# Mutating a minibinder against a DUF6514 family protein

The target was a DUF6514 family protein from uncultured Agathobaculum sp., possibly a single domain of it: MAQYFYYPVPQKLILQEEETEYVSYGISVFQILEGSAREIHLVSDVSLDRDFVFTLAHRCTVKQLAPVHLLDVILDTLY

The starting design was an 87-residue minibinder: QKRIEEFAKALSEFIDDAFENGEKVSKKDFLKAVGKALSEEQQRKARRIAEVIISAVEAYIDFMDEEDRAKLKAYLLEFALDYLFNQ

Backbone model:
Amino acid sequence: MAQYFYYPVPQKLILQEEETEYVSYGISVFQILEGSAREIHLVSDVSLDRDFVFTLAHRCTVKQLAPVHLLDVILDTLY
Amino acid sequence: QKRIEEFAKALSEFIDDAFENGEKVSKKDFLKAVGKALSEEQQRKARRIAEVIISAVEAYIDFMDEEDRAKLKAYLLEFALDYLFNQ
């Protein structure tokens, strides 16, 4: 039976008009099987708020969210 | 409890080594250290955990401020312990 691990991933982004770099957090997903662990999905640029993204990823992991629903959950949580 | 503490110590050291060495960290040393404390099924799970840790830490290697390192480490520890002992 597959298990999922959601975790925040930092990324450097550029403010287009100022060429200023900043860090944003996305959420990546590992699918863990008996013989493998693979990253299968990434939603980039979820939030600048580190604690928010850690909390959301932890909740997705605890609930064993199906990865197909990750984007919907993110959008519902943001809005 | 003594098995969990031994595993947590080895896991903490492995995560720290992964932050220092990236993908070059030795899974072999970690798996040997925990093998004494784990069943064969738990050893198979530990191999998966090591893969997850290396990949997750690698995503942070270019962004390593101390807060990111501390939060990711705590997050990985919590996951690994739950995965091995509560699943």

The site spanned the target's strands, including F5 to K12, F30 and I32, and a helical face bearing R50, D51, F54 and H58. The binder met it with helix 3, helix 4 and the loop between them. Each trial mutated the incumbent, the best design up to that point. All structures and outcomes were predicted, and none was measured.

## Trial 1: S55->T

For the binder carrying S55->T, predicted association with the target was on par with the starting design, which remained the incumbent. Threonine preserved this helix 3 position's packing against target F30 and also reached target E39, without evident benefit.

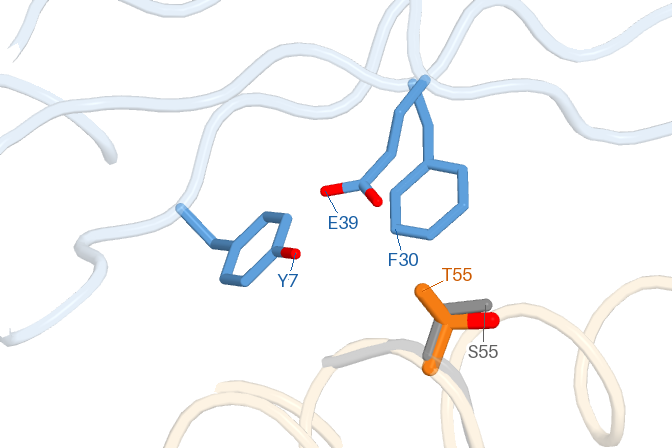
S55->T beside target Y7, F30 and E39, with the old side chain gray, the new one orange and target residues blue. These views use one predicted model apiece and draw its polar contacts as dashes; the discussion ignores those that don't recur across predictions.

## Trial 2: F63->G and L72->M

With F63->G and L72->M, binding was probably looser, and the incumbent stood. The loop's F63 had lain against target P10, Q11, K12 and V23, whereas glycine only grazed K12. Binder M64 gained contact with target P10 and K12, and M72 in helix 4 with target Y7 and F54. Neither mutation could be blamed separately.

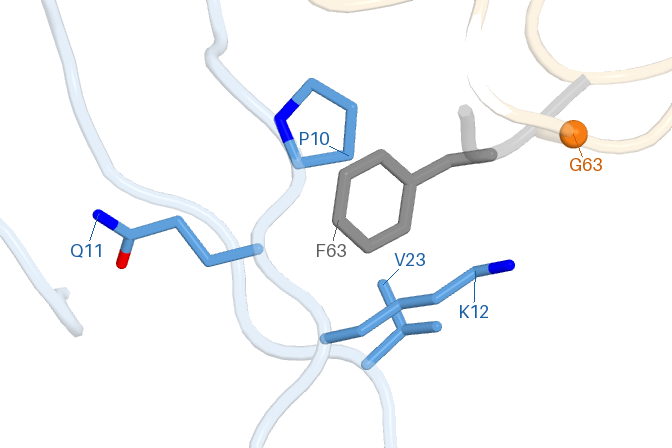
F63->G with target P10, Q11, K12 and V23.

## Trial 3: E51->N, Y60->I and F63->L

Introducing E51->N, Y60->I and F63->L gave a far weaker predicted binder, which was discarded. No reliable pose emerged. In helix 3, E51 had hydrogen-bonded to the backbone of target A37, and Y60 to that of target P8. Isoleucine's side chain cannot form such a bond, one possible cause among several.

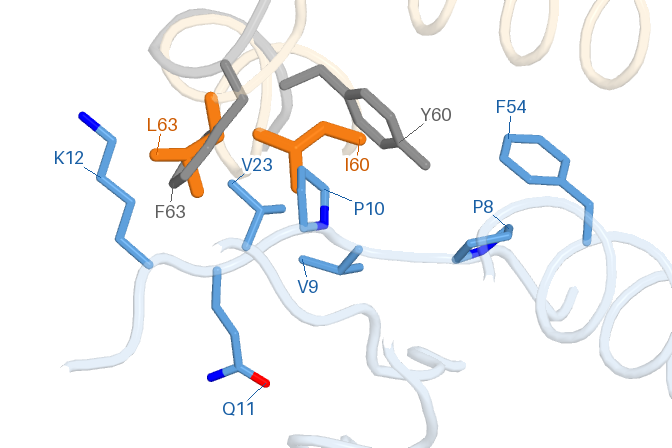
Y60->I and F63->L laid onto the earlier design's pose, near target P8 to K12, V23 and F54.

## Trial 4: R47->E

The R47->E variant's affinity was estimated to be higher, and it became the incumbent. In helix 3, arginine had made no steady target contact, and glutamate only brushed target G35. Nearby, binder I49 replaced R48 and V52 against target I32, while binder Y60 gained target F54. The benefit may have been indirect, since the new side chain's contacts did not explain it.

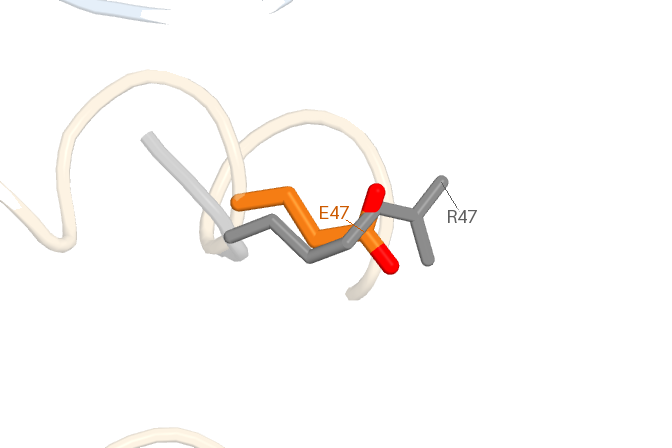
R47->E, with no target residue close enough to be drawn.

## Trial 5: F63->Y and F79->N

Together, F63->Y and F79->N greatly weakened predicted binding, left no credible pose and were dropped. F79 in helix 4 had packed against target F5 and I32, a nonpolar surface that a small polar amide should suit poorly. The hydroxyl added at loop position 63 could also have contributed.

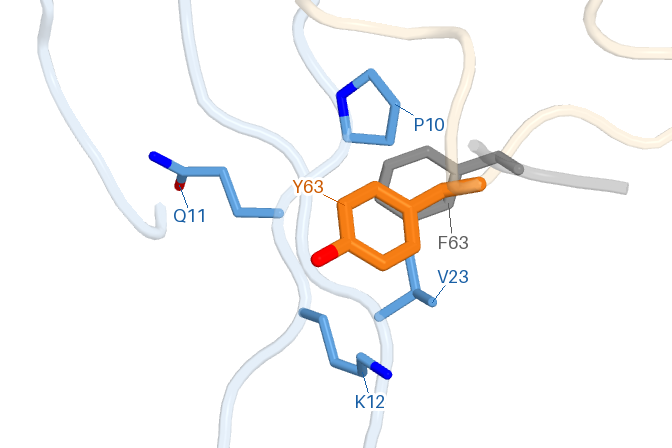
F63->Y with target P10, Q11, K12 and V23.

## Trial 6: E67->Q

With E67->Q, computed association matched that of the incumbent, which was retained. This helix 4 residue exchanged its salt bridge to target R50 for a hydrogen bond and no longer placed a negative charge near target D51. The lost attraction and relieved repulsion may have cancelled.

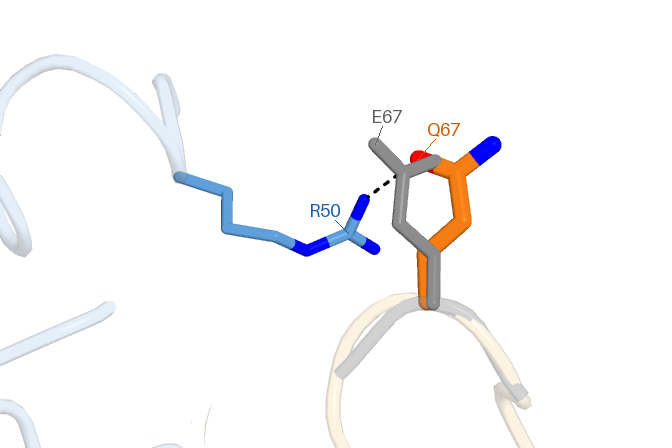
E67->Q beside target R50.

## Trial 7: R48->K, I49->V and L72->V

The combination of R48->K, I49->V and L72->V was probably much looser in binding and was not kept. In helix 3, R48 had rested on target M1, whereas lysine lay against target I32 and E34 and hydrogen-bonded to the backbone of L33 and E34. Binder V49 lost target I32, and V72, like leucine, scarcely reached target F54. The new hydrogen bonds evidently did not offset the combined cost.

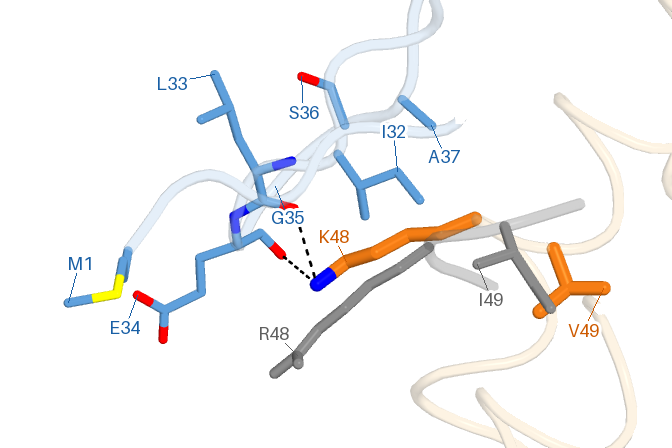
R48->K and I49->V near target M1 and I32 to A37.

## Trial 8: R48->Y

Substituting R48->Y alone produced a weaker predicted binder, so the incumbent stayed. Tyrosine left target M1, packed against target I32 and G35, and hydrogen-bonded to the G35 backbone. Binder I49 lost target I32, and binder Y83 shifted from target M1 and A2 to Q3. The bulky ring may have disturbed its neighbors' packing.

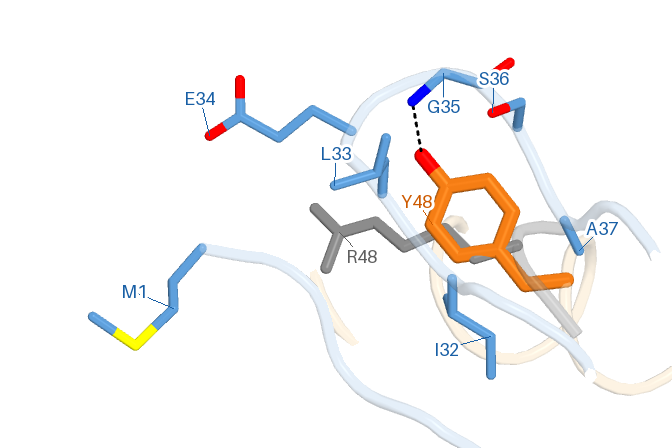
R48->Y near target M1 and I32 to A37.

## Trial 9: Y60->T

The Y60->T variant's affinity was estimated to be far below the incumbent's, and it was rejected. Tyrosine had hydrogen-bonded to the backbone of target P8 and packed against P8, P10 and F54. Threonine touched only target Y7 and P10. Although it also bears a hydroxyl, it was presumably too short to replace either the bond or the ring's packing.

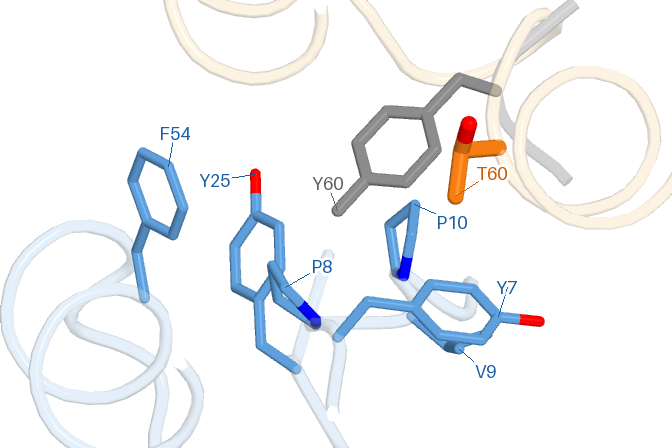
Y60->T among target Y7 to P10, Y25 and F54.

## Trial 10: R48->E, K71->E and E78->D

Jointly, R48->E, K71->E and E78->D weakened predicted binding and were set aside. Binder E48 touched target G35 instead of M1, and D78 preserved the hydrogen bond to target H58. At position 71 in helix 4, a salt bridge with target D51 became a pairing of like charges, a plausible but untested cause of the decline.

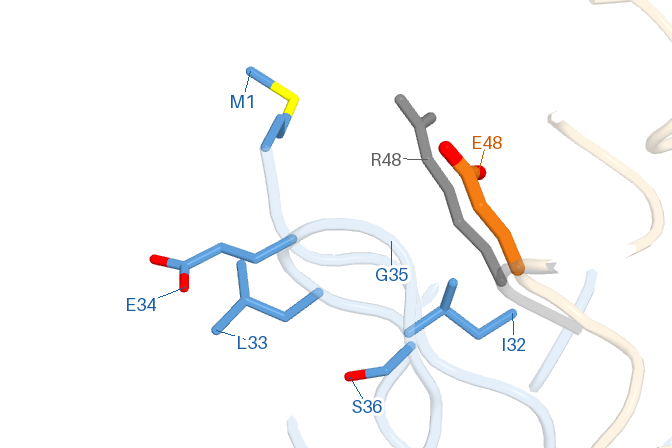
R48->E near target M1 and I32 to S36.

## Trial 11: D68->F, Y75->I and L76->M

For the binder carrying D68->F, Y75->I and L76->M, predicted association was strongly disfavored, with no dependable pose, and the incumbent stood. All three lay in helix 4. D68 had engaged target Y25 and R50 through a hydrogen bond and a salt bridge, and L76 had touched target F5. Y75 had nestled between the target's strand and helix, hydrogen-bonding to the backbone of Y6, A57 and H58. Nonpolar replacements at 68 and 75 could not reproduce these polar interactions.

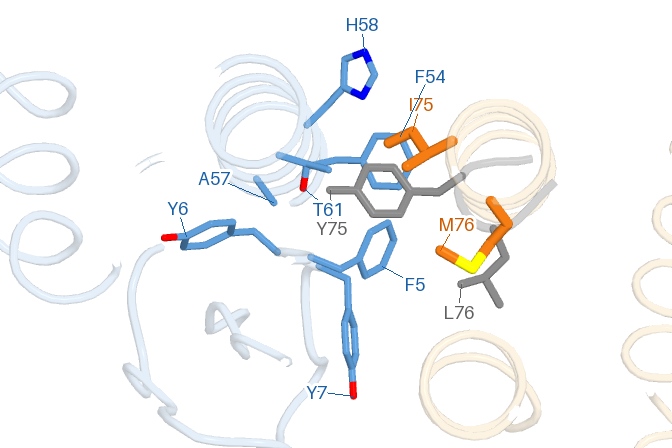
Y75->I and L76->M among target F5 to Y7, F54, A57, H58 and T61.

## Trial 12: E78->Y

With E78->Y, binding was probably far looser, and the mutation was abandoned. Glutamate in helix 4 had hydrogen-bonded to target H58, as aspartate also could. Tyrosine yielded no trustworthy pose, so the inference that this position preferred a carboxylate to a bulky ring was tentative.

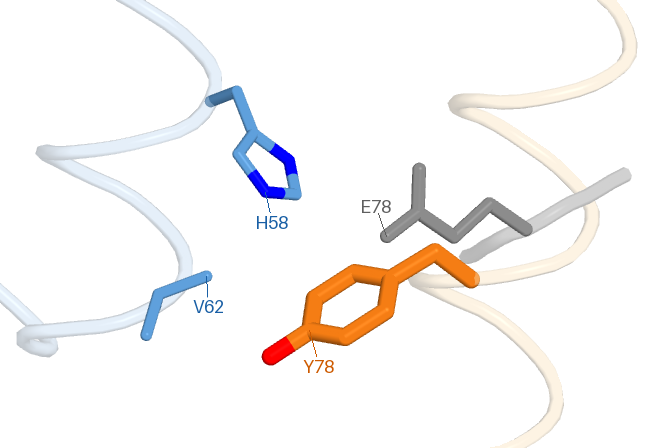
E78->Y beside target H58 and V62.

## Trial 13: R48->D and A59->R

Introducing R48->D and A59->R gave a stronger predicted binder, the new incumbent. In helix 3, A59 had hardly reached target V9 and P10. Arginine packed against target Y7 and V9, hydrogen-bonded to Y7 and formed a salt bridge with target E39. Binder D48 exchanged target M1 for E34 and a hydrogen bond to the G35 backbone. Arginine's reach and charge offered an attractive explanation, but neither mutation was tested alone.

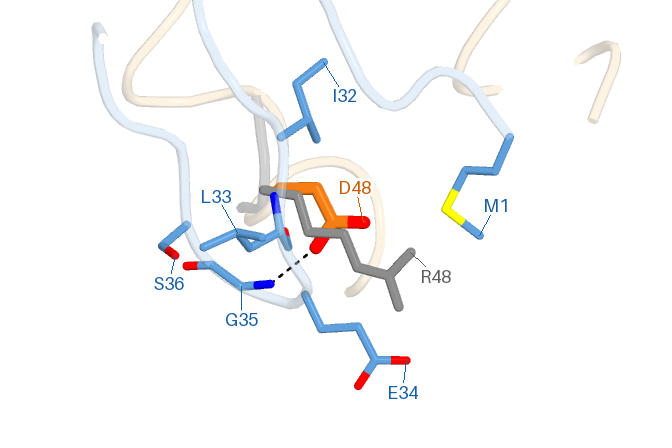
R48->D near target M1 and I32 to S36.

## Trial 14: D16->N, V52->I and K71->L

The affinity of the D16->N, V52->I and K71->L variant was estimated to exceed the incumbent's, and all three mutations were carried forward. Position 16 in helix 1 made no steady target contact before or after. In helix 3, isoleucine extended valine's packing on target F5 and F30 to I32 and A37. Binder L71 gave up the salt bridge with target D51 but still lay against R50 and F54. Fuller nonpolar packing may have been responsible, though individual effects were unresolved.

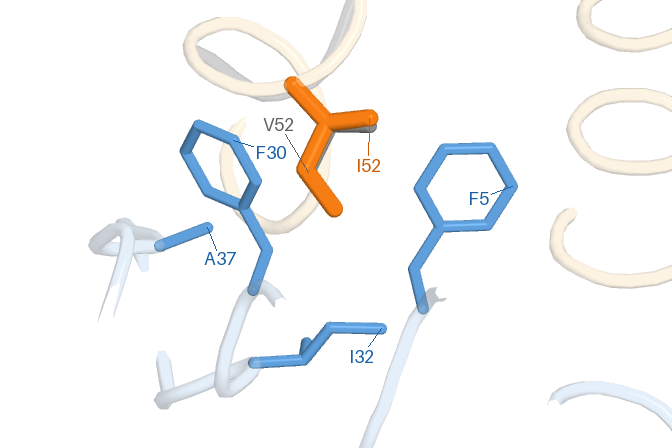
V52->I against target F5, F30, I32 and A37.

## Trial 15: F63->G, L72->M and Q87->N

Combining F63->G, L72->M and Q87->N left predicted binding essentially unchanged, and the incumbent was kept. Glycine lost the ring's packing but made a backbone hydrogen bond to target K12. Binder M64 reached target P10, and M72 pressed on target Y7 and F54. Terminal position 87 had no steady contact either way. The contacts did not clearly explain why the first two mutations were tolerated better than in trial 2.

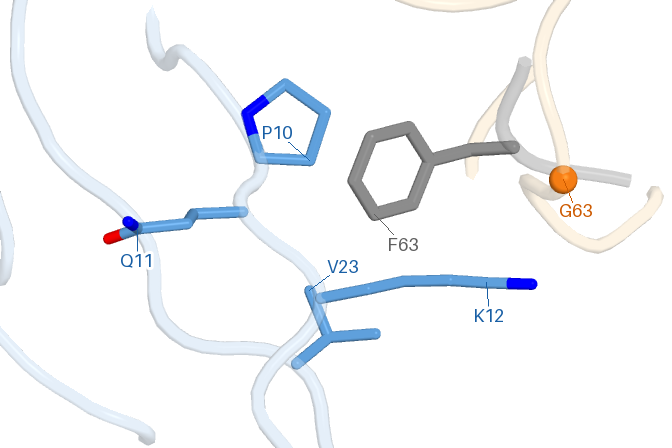
F63->G with target P10, Q11, K12 and V23.

## Trial 16: E47->Q, L72->F and F79->Y

With E47->Q, L72->F and F79->Y, computed association was heavily disfavored, and the incumbent remained. Binder Q47 lost target G35, while F72 packed against target Y7. Y79 retained target F5 and I32, adding T61 and a hydrogen bond to Q3. Elsewhere, binder R59 lost its hydrogen bond to target Y7 and its packing on V9. The larger helix 4 side chains may have unsettled helix 3.

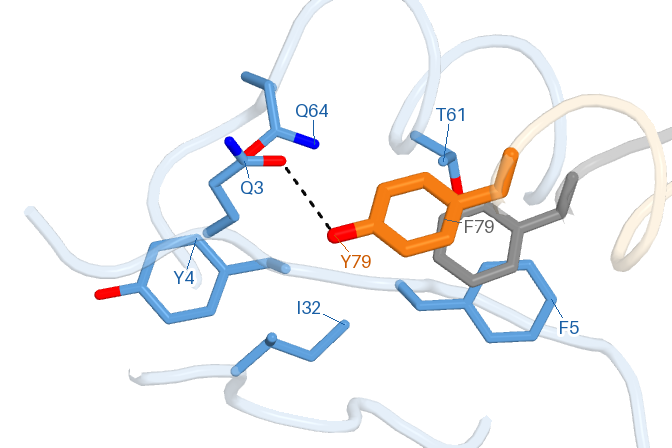
F79->Y among target Q3 to F5, I32, T61 and Q64.

## Trial 17: Y60->T and F63->G

The pairing of Y60->T and F63->G was probably much looser in binding and was discarded. Threonine kept target P10 but lost the packing and hydrogen bond at P8, and glycine only skimmed target P10, V23 and Y25. Given trial 9, losing Y60 could have sufficed to explain the result.

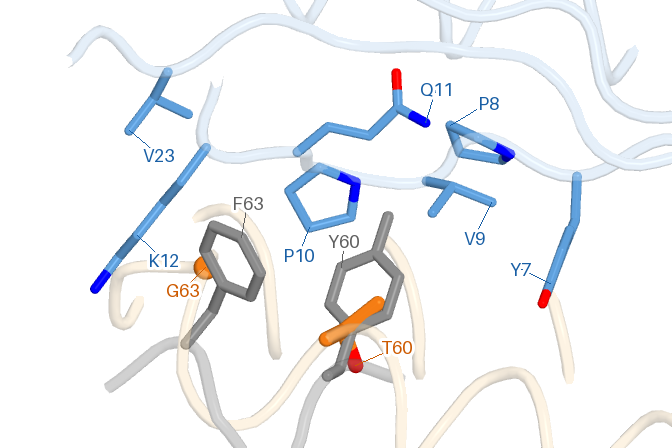
Y60->T and F63->G near target Y7 to K12 and V23.

## Trial 18: F63->H, Y75->W and F79->M

Substituting F63->H, Y75->W and F79->M produced a far weaker predicted binder, without a convincing pose, and the incumbent stayed. Tryptophan is larger than tyrosine and lacks its hydroxyl, so it may have fitted poorly between target Y6, A57 and H58. Changing both phenylalanines at the same time prevented firm attribution.

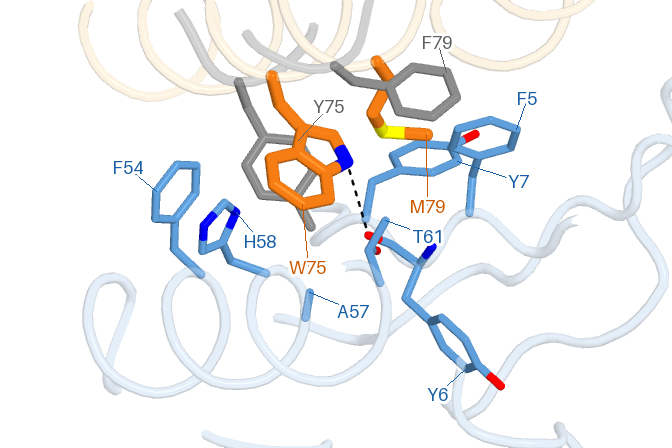
Y75->W and F79->M among target F5 to Y7, F54, A57, H58 and T61.

## Trial 19: F63->G

The affinity of F63->G alone was estimated to be close to that of the incumbent, which was retained. Glycine surrendered the packing on target P10, Q11, K12 and V23, merely grazing K12, while binder M64 settled against P10 and K12. The neighboring methionine apparently compensated in this background.

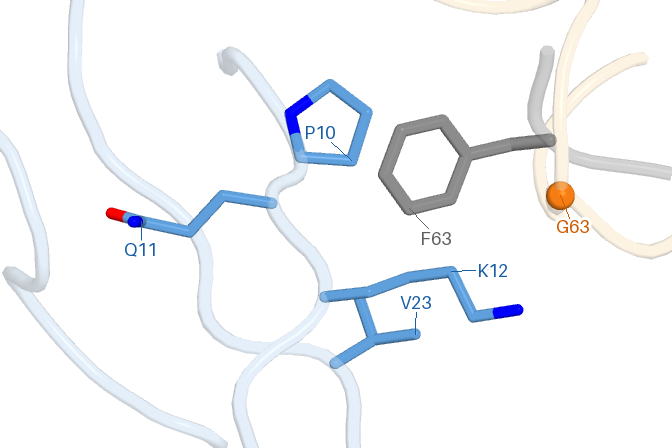
F63->G with target P10, Q11, K12 and V23.

## The final design and the target's preferences

The best design came from trial 14 and was predicted to bind far better than the start, with a confidently modelled interface. It carried D16->N, R47->E, R48->D, V52->I, A59->R and K71->L.

Its sequence was: QKRIEEFAKALSEFINDAFENGEKVSKKDFLKAVGKALSEEQQRKAEDIAEIIISAVERYIDFMDEEDRALLKAYLLEFALDYLFNQ

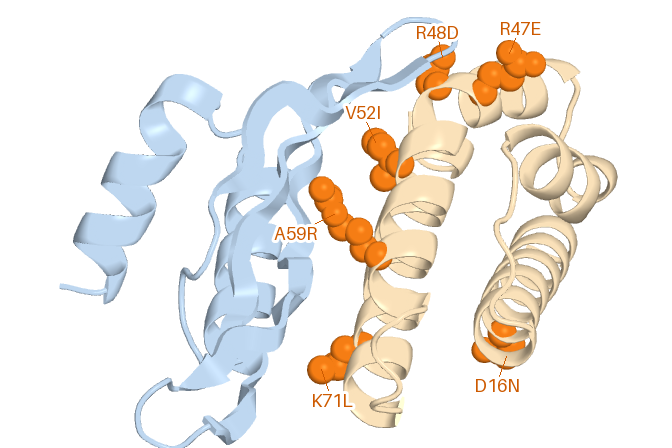
The whole final complex, with the target pale blue, the binder pale orange and side chains that differ from the start as orange spheres.

The predictions favored a binder with tyrosine at 60, reaching the backbone of target P8, and an acidic residue at 78, facing target H58. They also favored retaining Y75 between the target's strand and helix, F79 on target F5 and I32, and D68 at target Y25 and R50, although these three were only replaced in combinations.

Predicted gains came with glutamate at binder position 47 and, within groups of mutations, aspartate at 48, isoleucine at 52 against target F5 and F30, arginine at 59 toward target E39, and leucine at 71 against target F54. Binder positions 55 and 67 accepted conservative changes, and F63 was dispensable in the final background despite its broad contacts.

The predictions argued most directly against a short side chain at binder position 60 and tyrosine at 48 or 78. Less certainly, they disfavored replacing Y75, a small polar residue at 79, and a negative charge at 71 beside target D51.